The target is a bacterial HTH arsR-type domain-containing protein.

Target sequence: MKTPKQLERYFKGAANHHRIAILSLVERQNGATVEKIAAVLGANFKTISQHTKVLVQAGLLNKSYRGRQVHHSLSPYGQSFIRFMKTF

Starting binder sequence: DDEEGLPILNDEEAEQLLIRIFRLGERVRELREAGVDASEIVRKFIRASRVVRRRVSDPEYRDLLAKIVDHFAGYFTPEELRELREILAQ

Predicted complex (target, then binder):
Amino acid sequence: MKTPKQLERYFKGAANHHRIAILSLVERQNGATVEKIAAVLGANFKTISQHTKVLVQAGLLNKSYRGRQVHHSLSPYGQSFIRFMKTF
Amino acid sequence: DDEEGLPILNDEEAEQLLIRIFRLGERVRELREAGVDASEIVRKFIRASRVVRRRVSDPEYRDLLAKIVDHFAGYFTPEELRELREILAQ
Repeated sequence: MKTPKQLERYFKGAANHHRIAILSLVERQNGATVEKIAAVLGANFKTISQHTKVLVQAGLLNKSYRGRQVHHSLSPYGQSFIRFMKTF
Repeated sequence: DDEEGLPILNDEEAEQLLIRIFRLGERVRELREAGVDASEIVRKFIRASRVVRRRVSDPEYRDLLAKIVDHFAGYFTPEELRELREILAQ
């Protein structure tokens, strides 16, 4: 099973490396906020915020709200996608 | 112009196209498992696959397309698979 770093060969754009890492993180830590994701990945908040918005627009992440916090989970497509990517 | 080479997609554009192709494949699976006609979605899958062949030169993205086609192969008709494999062989 390939790690997020090994999967980066298929997604070489700088923005895309973060997107694969975000999906893998949310798979493990359902409900992650942008702050949590940014802290774990060592990336700035604005960069992660932009990537999560793209992943939501692409239908791979879902947002849910708990008060004013936005929590992210994998959509069914996002779950299928990251599971598929791990079978290489 | 029907034989004009289109500009090569950058990595971001190639990734987004491959993600779209994957989602189209999931939709074909969903529809055909439910016994619903998926012909329109398959046409979109094939058209997007042809764009990868024509506008994405990186062999690793093209390899990813082949893996996506194999992943969904059981949900395509033999004719649909033949067309996709011809695209992949180009």

Nothing here was measured experimentally: all structures and effects on binding are computational predictions.

The first variant changes Glu15 to Gln, Glu26 to Arg and Arg27 to Thr, all in the binder's first helix. It is predicted to impair binding severely, and the starting design remains the reference. Glu15 lies against target Phe11 and hydrogen bonds to target Asn16, Glu26 rests on target Tyr77 and hydrogen bonds to target Ser80, and Arg27 only grazes that tyrosine. The variant cannot be placed reliably, so its contacts are unknown. Reversing the charge at 26 may disrupt the serine bond.

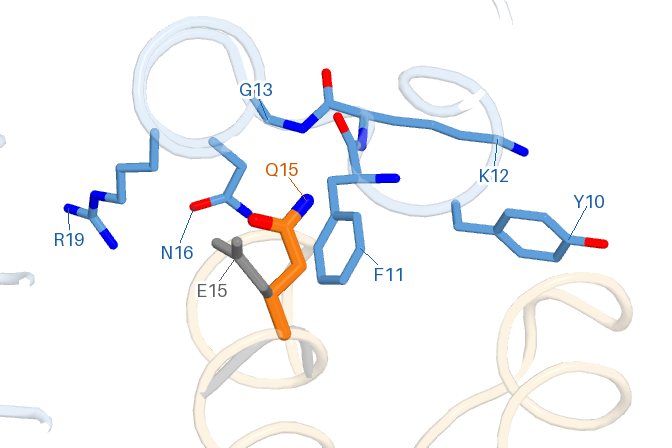
Glu15 to Gln near target Phe11 and Asn16, with the variant laid onto the earlier pose, the old side chain gray, the new one orange and target residues blue. Here and below, any dashes link polar atoms that lie close in one sampled model; only those that persist from model to model count as bonds in the text.

With Glu15 to Phe, Glu30 to Ala and Tyr61 to His, the modelled interface improves. Phe15 trades the bond to target Asn16 for nonpolar contact with target Leu55 and stays against target Phe11, surroundings that plausibly suit a ring better than a carboxylate. Ala30 gives up a hydrogen bond to target Tyr77. His61, in the third helix, keeps a bond to the backbone of target Tyr10 but loses the one to Lys12. No swap can be credited alone, and all three enter the reference.

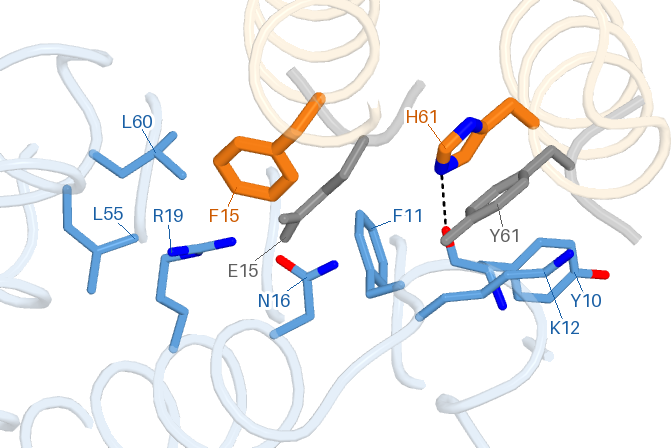
Glu15 to Phe and Tyr61 to His, with target Tyr10, Phe11, Lys12, Asn16 and Leu55.

Combining Glu13 to Phe, Gln16 to Ile and Ile19 to Thr is predicted to be highly damaging, and no dependable pose emerges. In the reference, Glu13 has no lasting target contact and Gln16 only brushes target Val54 and Ala58. Ile19, however, nestles against target Ala58, Leu60 and Phe81. A smaller, polar threonine would probably fill that hydrophobic patch poorly.

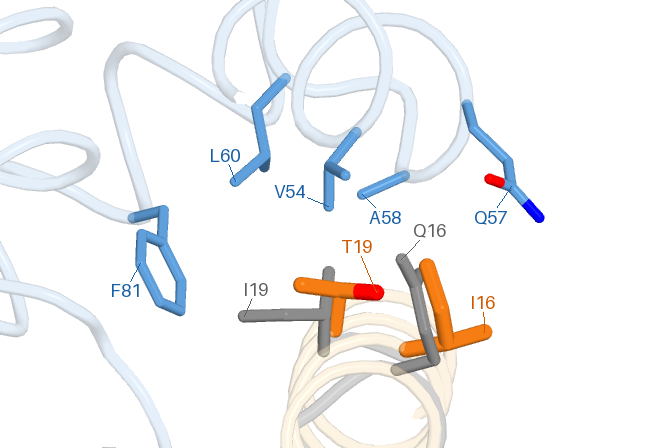
Ile19 to Thr and Gln16 to Ile, with target Val54, Ala58, Leu60 and Phe81.

Gln16 to Asp, Ile19 to Tyr and Lys67 to Arg together are predicted to be deleterious. Asp16 gains a salt bridge to target Arg19, while Tyr19 keeps isoleucine's partners and adds a hydrogen bond to the backbone of target Ala58. In the third helix, though, Lys67 lay across target Tyr10, Phe84 and Phe88, and Arg67 retains only Phe88. The new polar bonds may not repay the lost packing, and the reference stands.

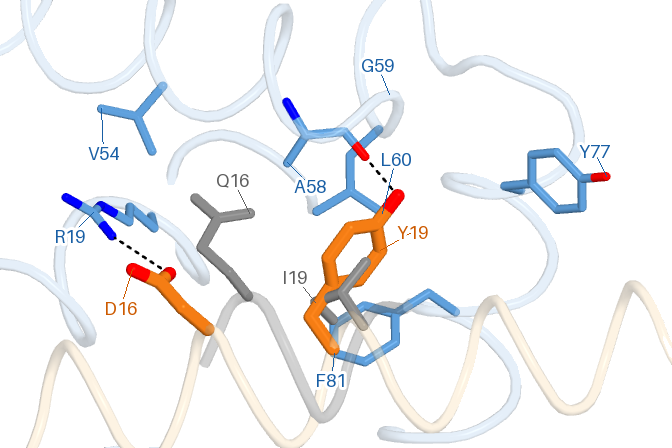
Ile19 to Tyr and Gln16 to Asp, with target Arg19, Ala58, Leu60 and Phe81.

The next variant carries Phe22 to Tyr, Asp63 to Ser and Lys67 to Ala. The modelled interface deteriorates sharply, and the binder shifts position. Phe22 sat against target Ser80, Phe81 and Phe84, whereas Tyr22 finds no stable partner. Ser63 loses aspartate's hydrogen bond to target Tyr10, and Ala67 leaves the aromatic rings that lysine covered. Shortening these two side chains probably removes support from the third helix.

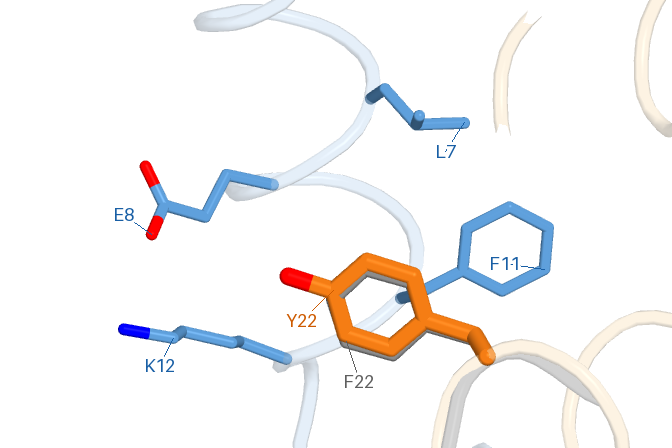
Phe22 to Tyr, with the old binder laid onto the new pose near target Leu7, Glu8, Phe11 and Lys12.

Glu12 to Leu and Gln16 to Leu, joined by Phe22 to Tyr, are predicted to impair binding greatly. The model cannot settle on a placement. Leucine cannot reproduce the salt bridge from Glu12 to target Arg19, while Gln16 had little contact to lose. Both variants containing Tyr22 fare badly, suggesting that a hydroxyl fits poorly beside the target's phenylalanines, although neither tests it alone.

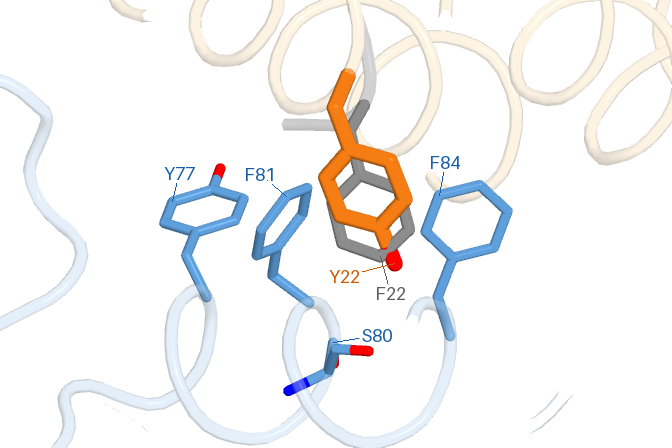
Phe22 to Tyr, with target Tyr77, Ser80, Phe81 and Phe84.

Changing Phe15 to Glu, Gln16 to Phe and Arg23 to Trp is predicted to be strongly deleterious. Glu15 recovers its bond to target Asn16 and adds bonds to the backbone of target Lys12 and Gly13, but leaves Leu55. Phe16 hardly reaches target Ala58. Trp23 stays against target Tyr77 and forms a backbone hydrogen bond with it, yet loses arginine's bond to the backbone of target Ala58. Extra hydrogen bonds need not help, perhaps because polar groups must shed water to form them.

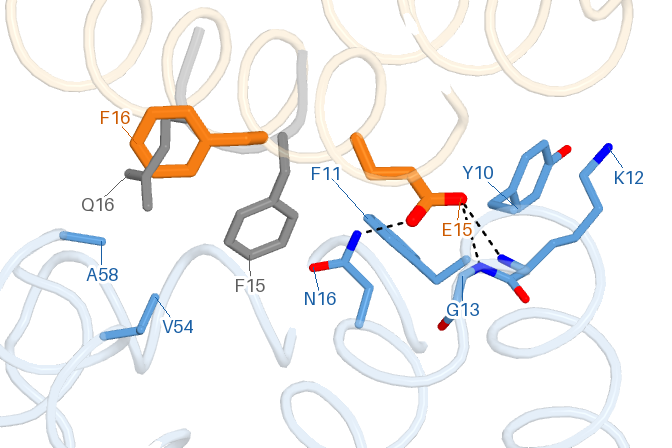
Phe15 to Glu and Gln16 to Phe, with target Phe11, Lys12, Gly13, Asn16 and Ala58.

A variant with Arg27 to Glu, Glu60 to Arg and Ile68 to Val is predicted to be beneficial and becomes the reference. Position 27 still only skims target Tyr77, and Val68 touches target Phe84 as isoleucine did. Arg60, in the third helix, remains beside target Arg9 but forfeits the salt bridge. Elsewhere, binder Asp11 pairs with target Lys12, and binder His61 settles against that lysine while releasing the backbone of target Tyr10. The swapped residues' own contacts do not explain the gain.

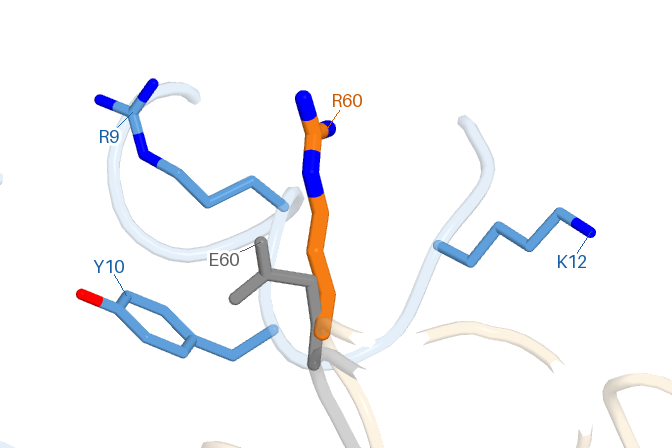
Glu60 to Arg, with target Arg9, Tyr10 and Lys12.

Pairing Ile8 to Pro with Arg60 to Glu is predicted to impair binding, so neither is kept. Position 8, in a binder loop, has no persistent target contact with either residue. Glu60 restores the salt bridge to target Arg9, but binder Asp11 and His61 lose their hold on target Lys12. That exchange may be unfavorable, or proline may constrain the loop awkwardly.

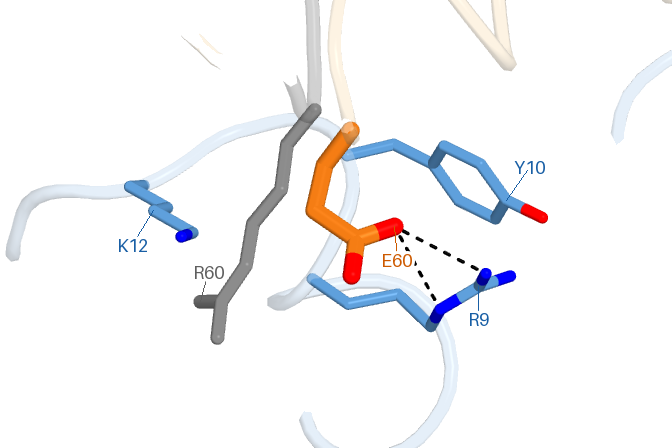
Arg60 to Glu, shown beside target Arg9, Tyr10 and Lys12.

When Asp11 to Phe, Ile19 to Val and Phe22 to Ile are combined, the modelled interface deteriorates drastically, leaving no trustworthy pose. Phenylalanine cannot replace aspartate's salt bridge to target Lys12. The other swaps stay hydrophobic but shrink the side chains facing target Leu60, Phe81 and Phe84, so size and shape probably matter here as well as greasiness.

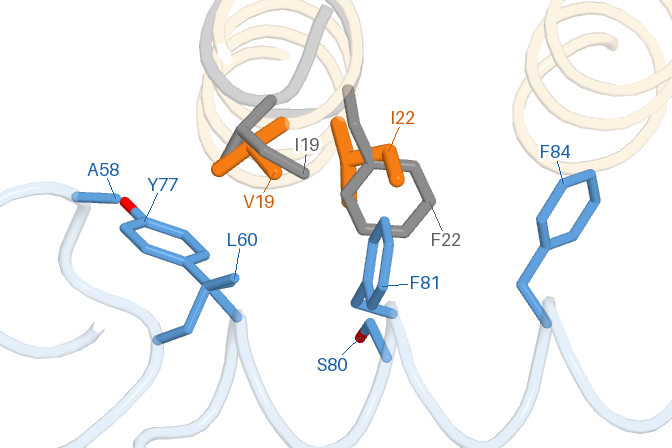
Phe22 to Ile and Ile19 to Val, with target Ala58, Leu60, Phe81 and Phe84.

Glu12 to Gly, Arg23 to Gln and Lys67 to Arg are together predicted to be very damaging. Gly12 loses the salt bridge to target Arg19 and may also loosen the first helix. Gln23 preserves arginine's contacts with target Ala58 and Tyr77. Arg67 hydrogen bonds to target Tyr10, but leaves Phe84 and brings its positive charge near target Arg9. Binder Asp11 also parts from target Lys12, so poorer charge pairing is a plausible cause.

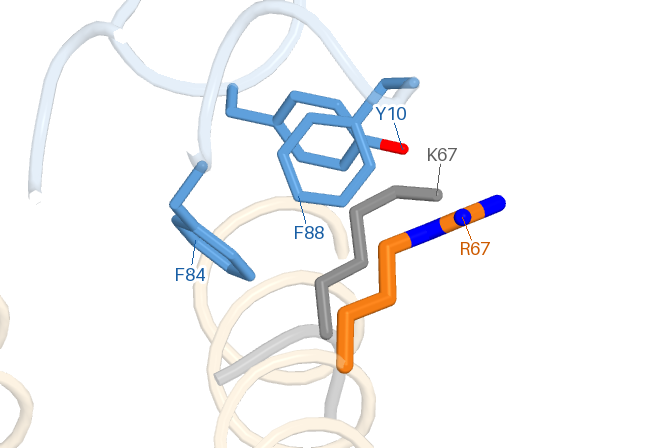
Lys67 to Arg, with target Tyr10, Phe84 and Phe88.

Another variant makes the swaps Asp11 to Tyr, Asp58 to Glu and His61 to Tyr. It is predicted to impair binding heavily, and the pose moves. Both aspartates formed salt bridges with target Lys12; now Tyr11 leans on target Gly13, and Glu58, in a binder loop, has no regular partner. Tyr61 slides from target Phe11 and Lys12 to Gly13 and Ala14, while binder Leu64 and Lys67 leave target Phe84. Disturbing the anchors on this target loop may displace the third helix.

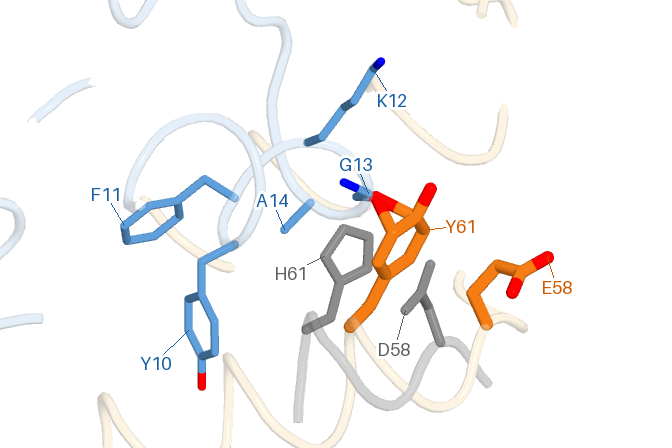
His61 to Tyr and Asp58 to Glu, with target Phe11, Lys12, Gly13 and Ala14.

For Phe15 to Arg, Glu26 to Ser and His61 to Leu, the predicted effect is severely deleterious, and the binder's placement is uncertain. Phe15 now rests on target Phe11, Arg19 and Val54, where an arginine could meet a like charge. Ser26 offers less surface to target Tyr77, and a leucine side chain cannot make histidine's hydrogen bond to the backbone of target Phe11.

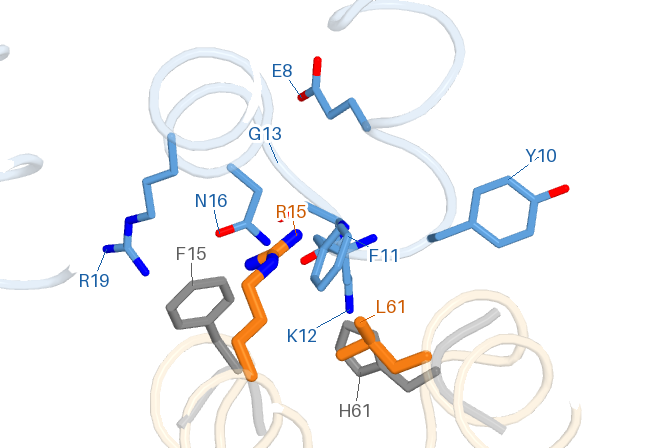
Phe15 to Arg and His61 to Leu, with the variant laid onto the earlier pose near target Phe11, Lys12 and Arg19.

Arg23 to Met with Lys67 to Val is predicted to be highly damaging, with no credible arrangement of the complex. Methionine keeps a long side chain but lacks arginine's donors for the backbone of target Ala58. Valine is probably too short to span target Tyr10, Phe84 and Phe88 as lysine does, and its branching suits a helix poorly.

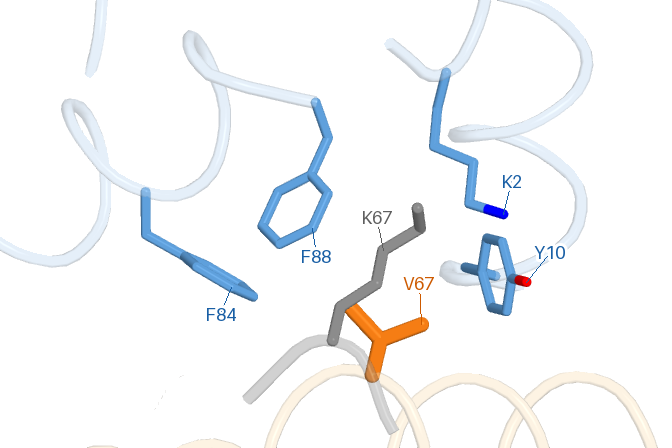
Lys67 to Val, with target Tyr10, Phe84 and Phe88.

With Phe15 to His, Arg23 to Leu and Val68 to Trp, the modelled interface deteriorates greatly and the pose is unresolved. Histidine puts a more polar ring beside target Phe11 and Val54, and leucine cannot supply the side-chain bond to target Ala58. Tryptophan may crowd the spot where the compact valine meets target Phe84.

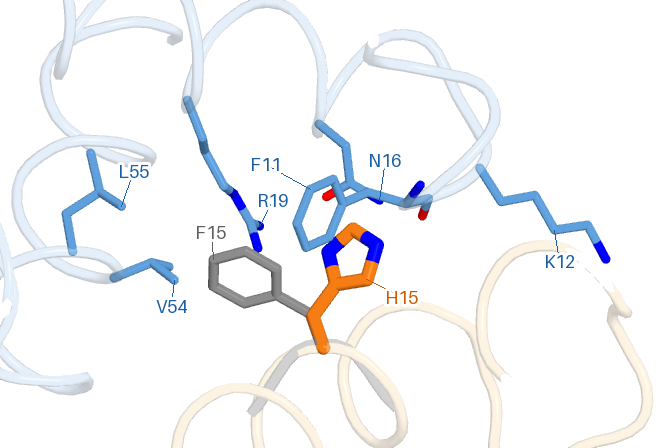
Phe15 to His, with the variant laid onto the earlier pose near target Phe11, Arg19 and Val54.

Arg60 to Glu together with Val68 to Ile is predicted to improve binding, and both are carried forward. Glu60 moves from target Arg9 to Phe11 and Lys12, hydrogen bonding to the lysine's backbone, while Ile68 maintains the contact with target Phe84. Binder Asp11 leaves target Lys12 for Asn16 and Arg19, taking over the salt bridge from binder Glu12. Since Glu60 appeared in a poorer variant alongside Pro8, its effect seems to depend on context, or the proline was the liability. Both swaps restore starting residues, so this reference differs from the one adopted with Phe15 only by Glu27. That points to a benefit from Glu27 which its faint contact does not explain.

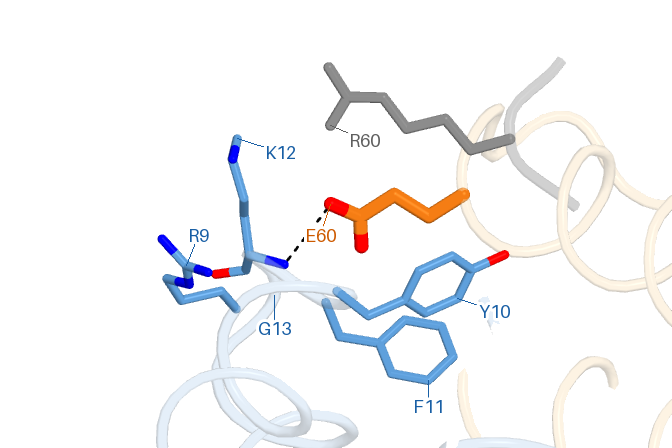
Arg60 to Glu, with target Arg9, Phe11 and Lys12.

Introducing Asp11 to Gln, Arg23 to Met and Ile68 to Tyr is predicted to be strongly deleterious. Neutral Gln11 abandons target Asn16 and Arg19 for Lys12, although binder Glu12 resumes the salt bridge. Met23 lies against target Gly59 and Tyr77 without bonding to Ala58, and Tyr68 still meets target Phe84. Binder Glu12, Phe15 and Gln16 all lose contact with target Val54, suggesting a less snug first helix.

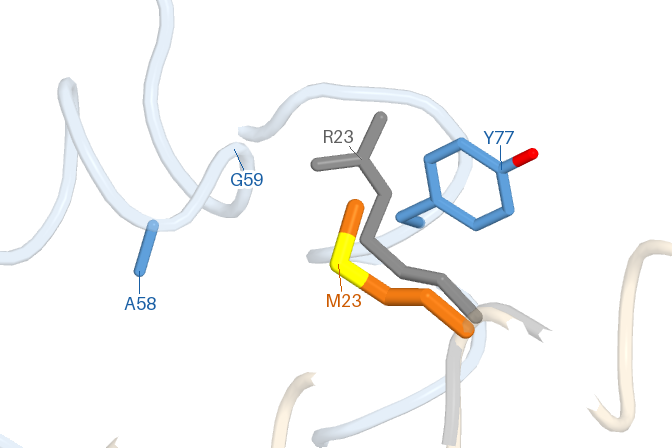
Arg23 to Met, with target Ala58, Gly59 and Tyr77.

Glu27 to Leu, Glu60 to Pro and Leu64 to Tyr are predicted to impair binding markedly, and no convincing pose is found. Leu27 removes a charge at the interface's edge near target Tyr77. Proline may distort the third helix where Glu60 holds the backbone of target Lys12, and tyrosine may be too bulky for leucine's place against target Phe84.

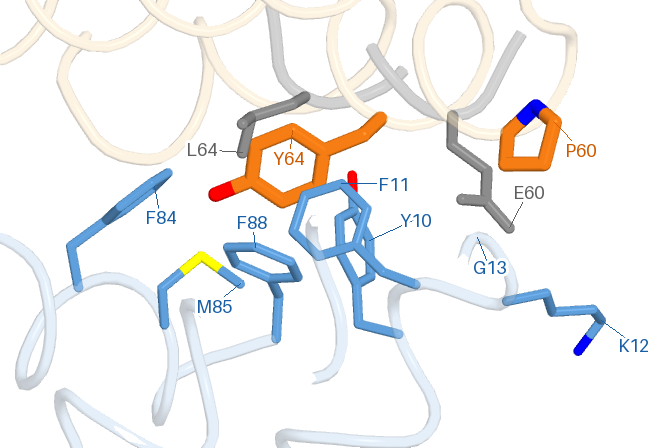
Leu64 to Tyr and Glu60 to Pro, with the variant laid onto the earlier pose near target Phe11, Lys12 and Phe84.

The best design overall is the reference adopted with Arg60 to Glu and Val68 to Ile. Its net changes from the start are Glu15 to Phe, Arg27 to Glu, Glu30 to Ala and Tyr61 to His. Its interface is modelled with confidence and is predicted to be far better than the starting one.

Final binder sequence: DDEEGLPILNDEEAFQLLIRIFRLGEEVRALREAGVDASEIVRKFIRASRVVRRRVSDPEHRDLLAKIVDHFAGYFTPEELRELREILAQ

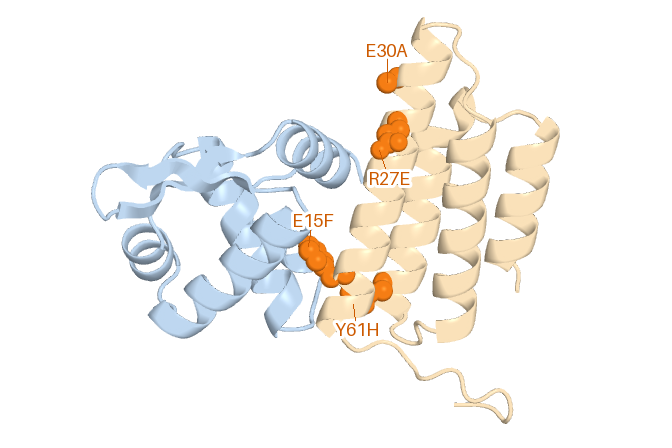
The whole final complex, with the target pale blue, the binder pale orange and the side chains that differ from the start as orange spheres.

The predictions favor a hydrophobic core supplied by the binder's first and third helices. In the first, Phe15 covers target Val54 and Leu55, Ile19 fits target Ala58, Leu60 and Phe81, and Phe22 meets target Phe81 and Phe84. In the third, Leu64, a compact aliphatic residue at 68 and His71 gather around target Phe84, while the long chain of Lys67 spans target Phe84 and Phe88.

Around that core, the models favor well-placed polar groups: an acid at binder position 11 or 12 for target Arg19, Gln16 and Arg23 for the backbone of target Val54 and Ala58, and Glu26 beside target Tyr77. Binder Glu60, His61 and Asp63 hydrogen bond to target Lys12, Asn16 and Tyr10 respectively, and glutamate is preferred to arginine at binder position 27.

Because swaps came in groups, the cautions are inferences. The predictions argue against shrinking binder positions 19 and 22 or adding hydroxyls there, replacing Arg23 or Lys67, placing large aromatics at 64 or 68, and introducing proline or glycine into the contacting helices. An added hydrogen bond or salt bridge does not by itself make a variant better in these models.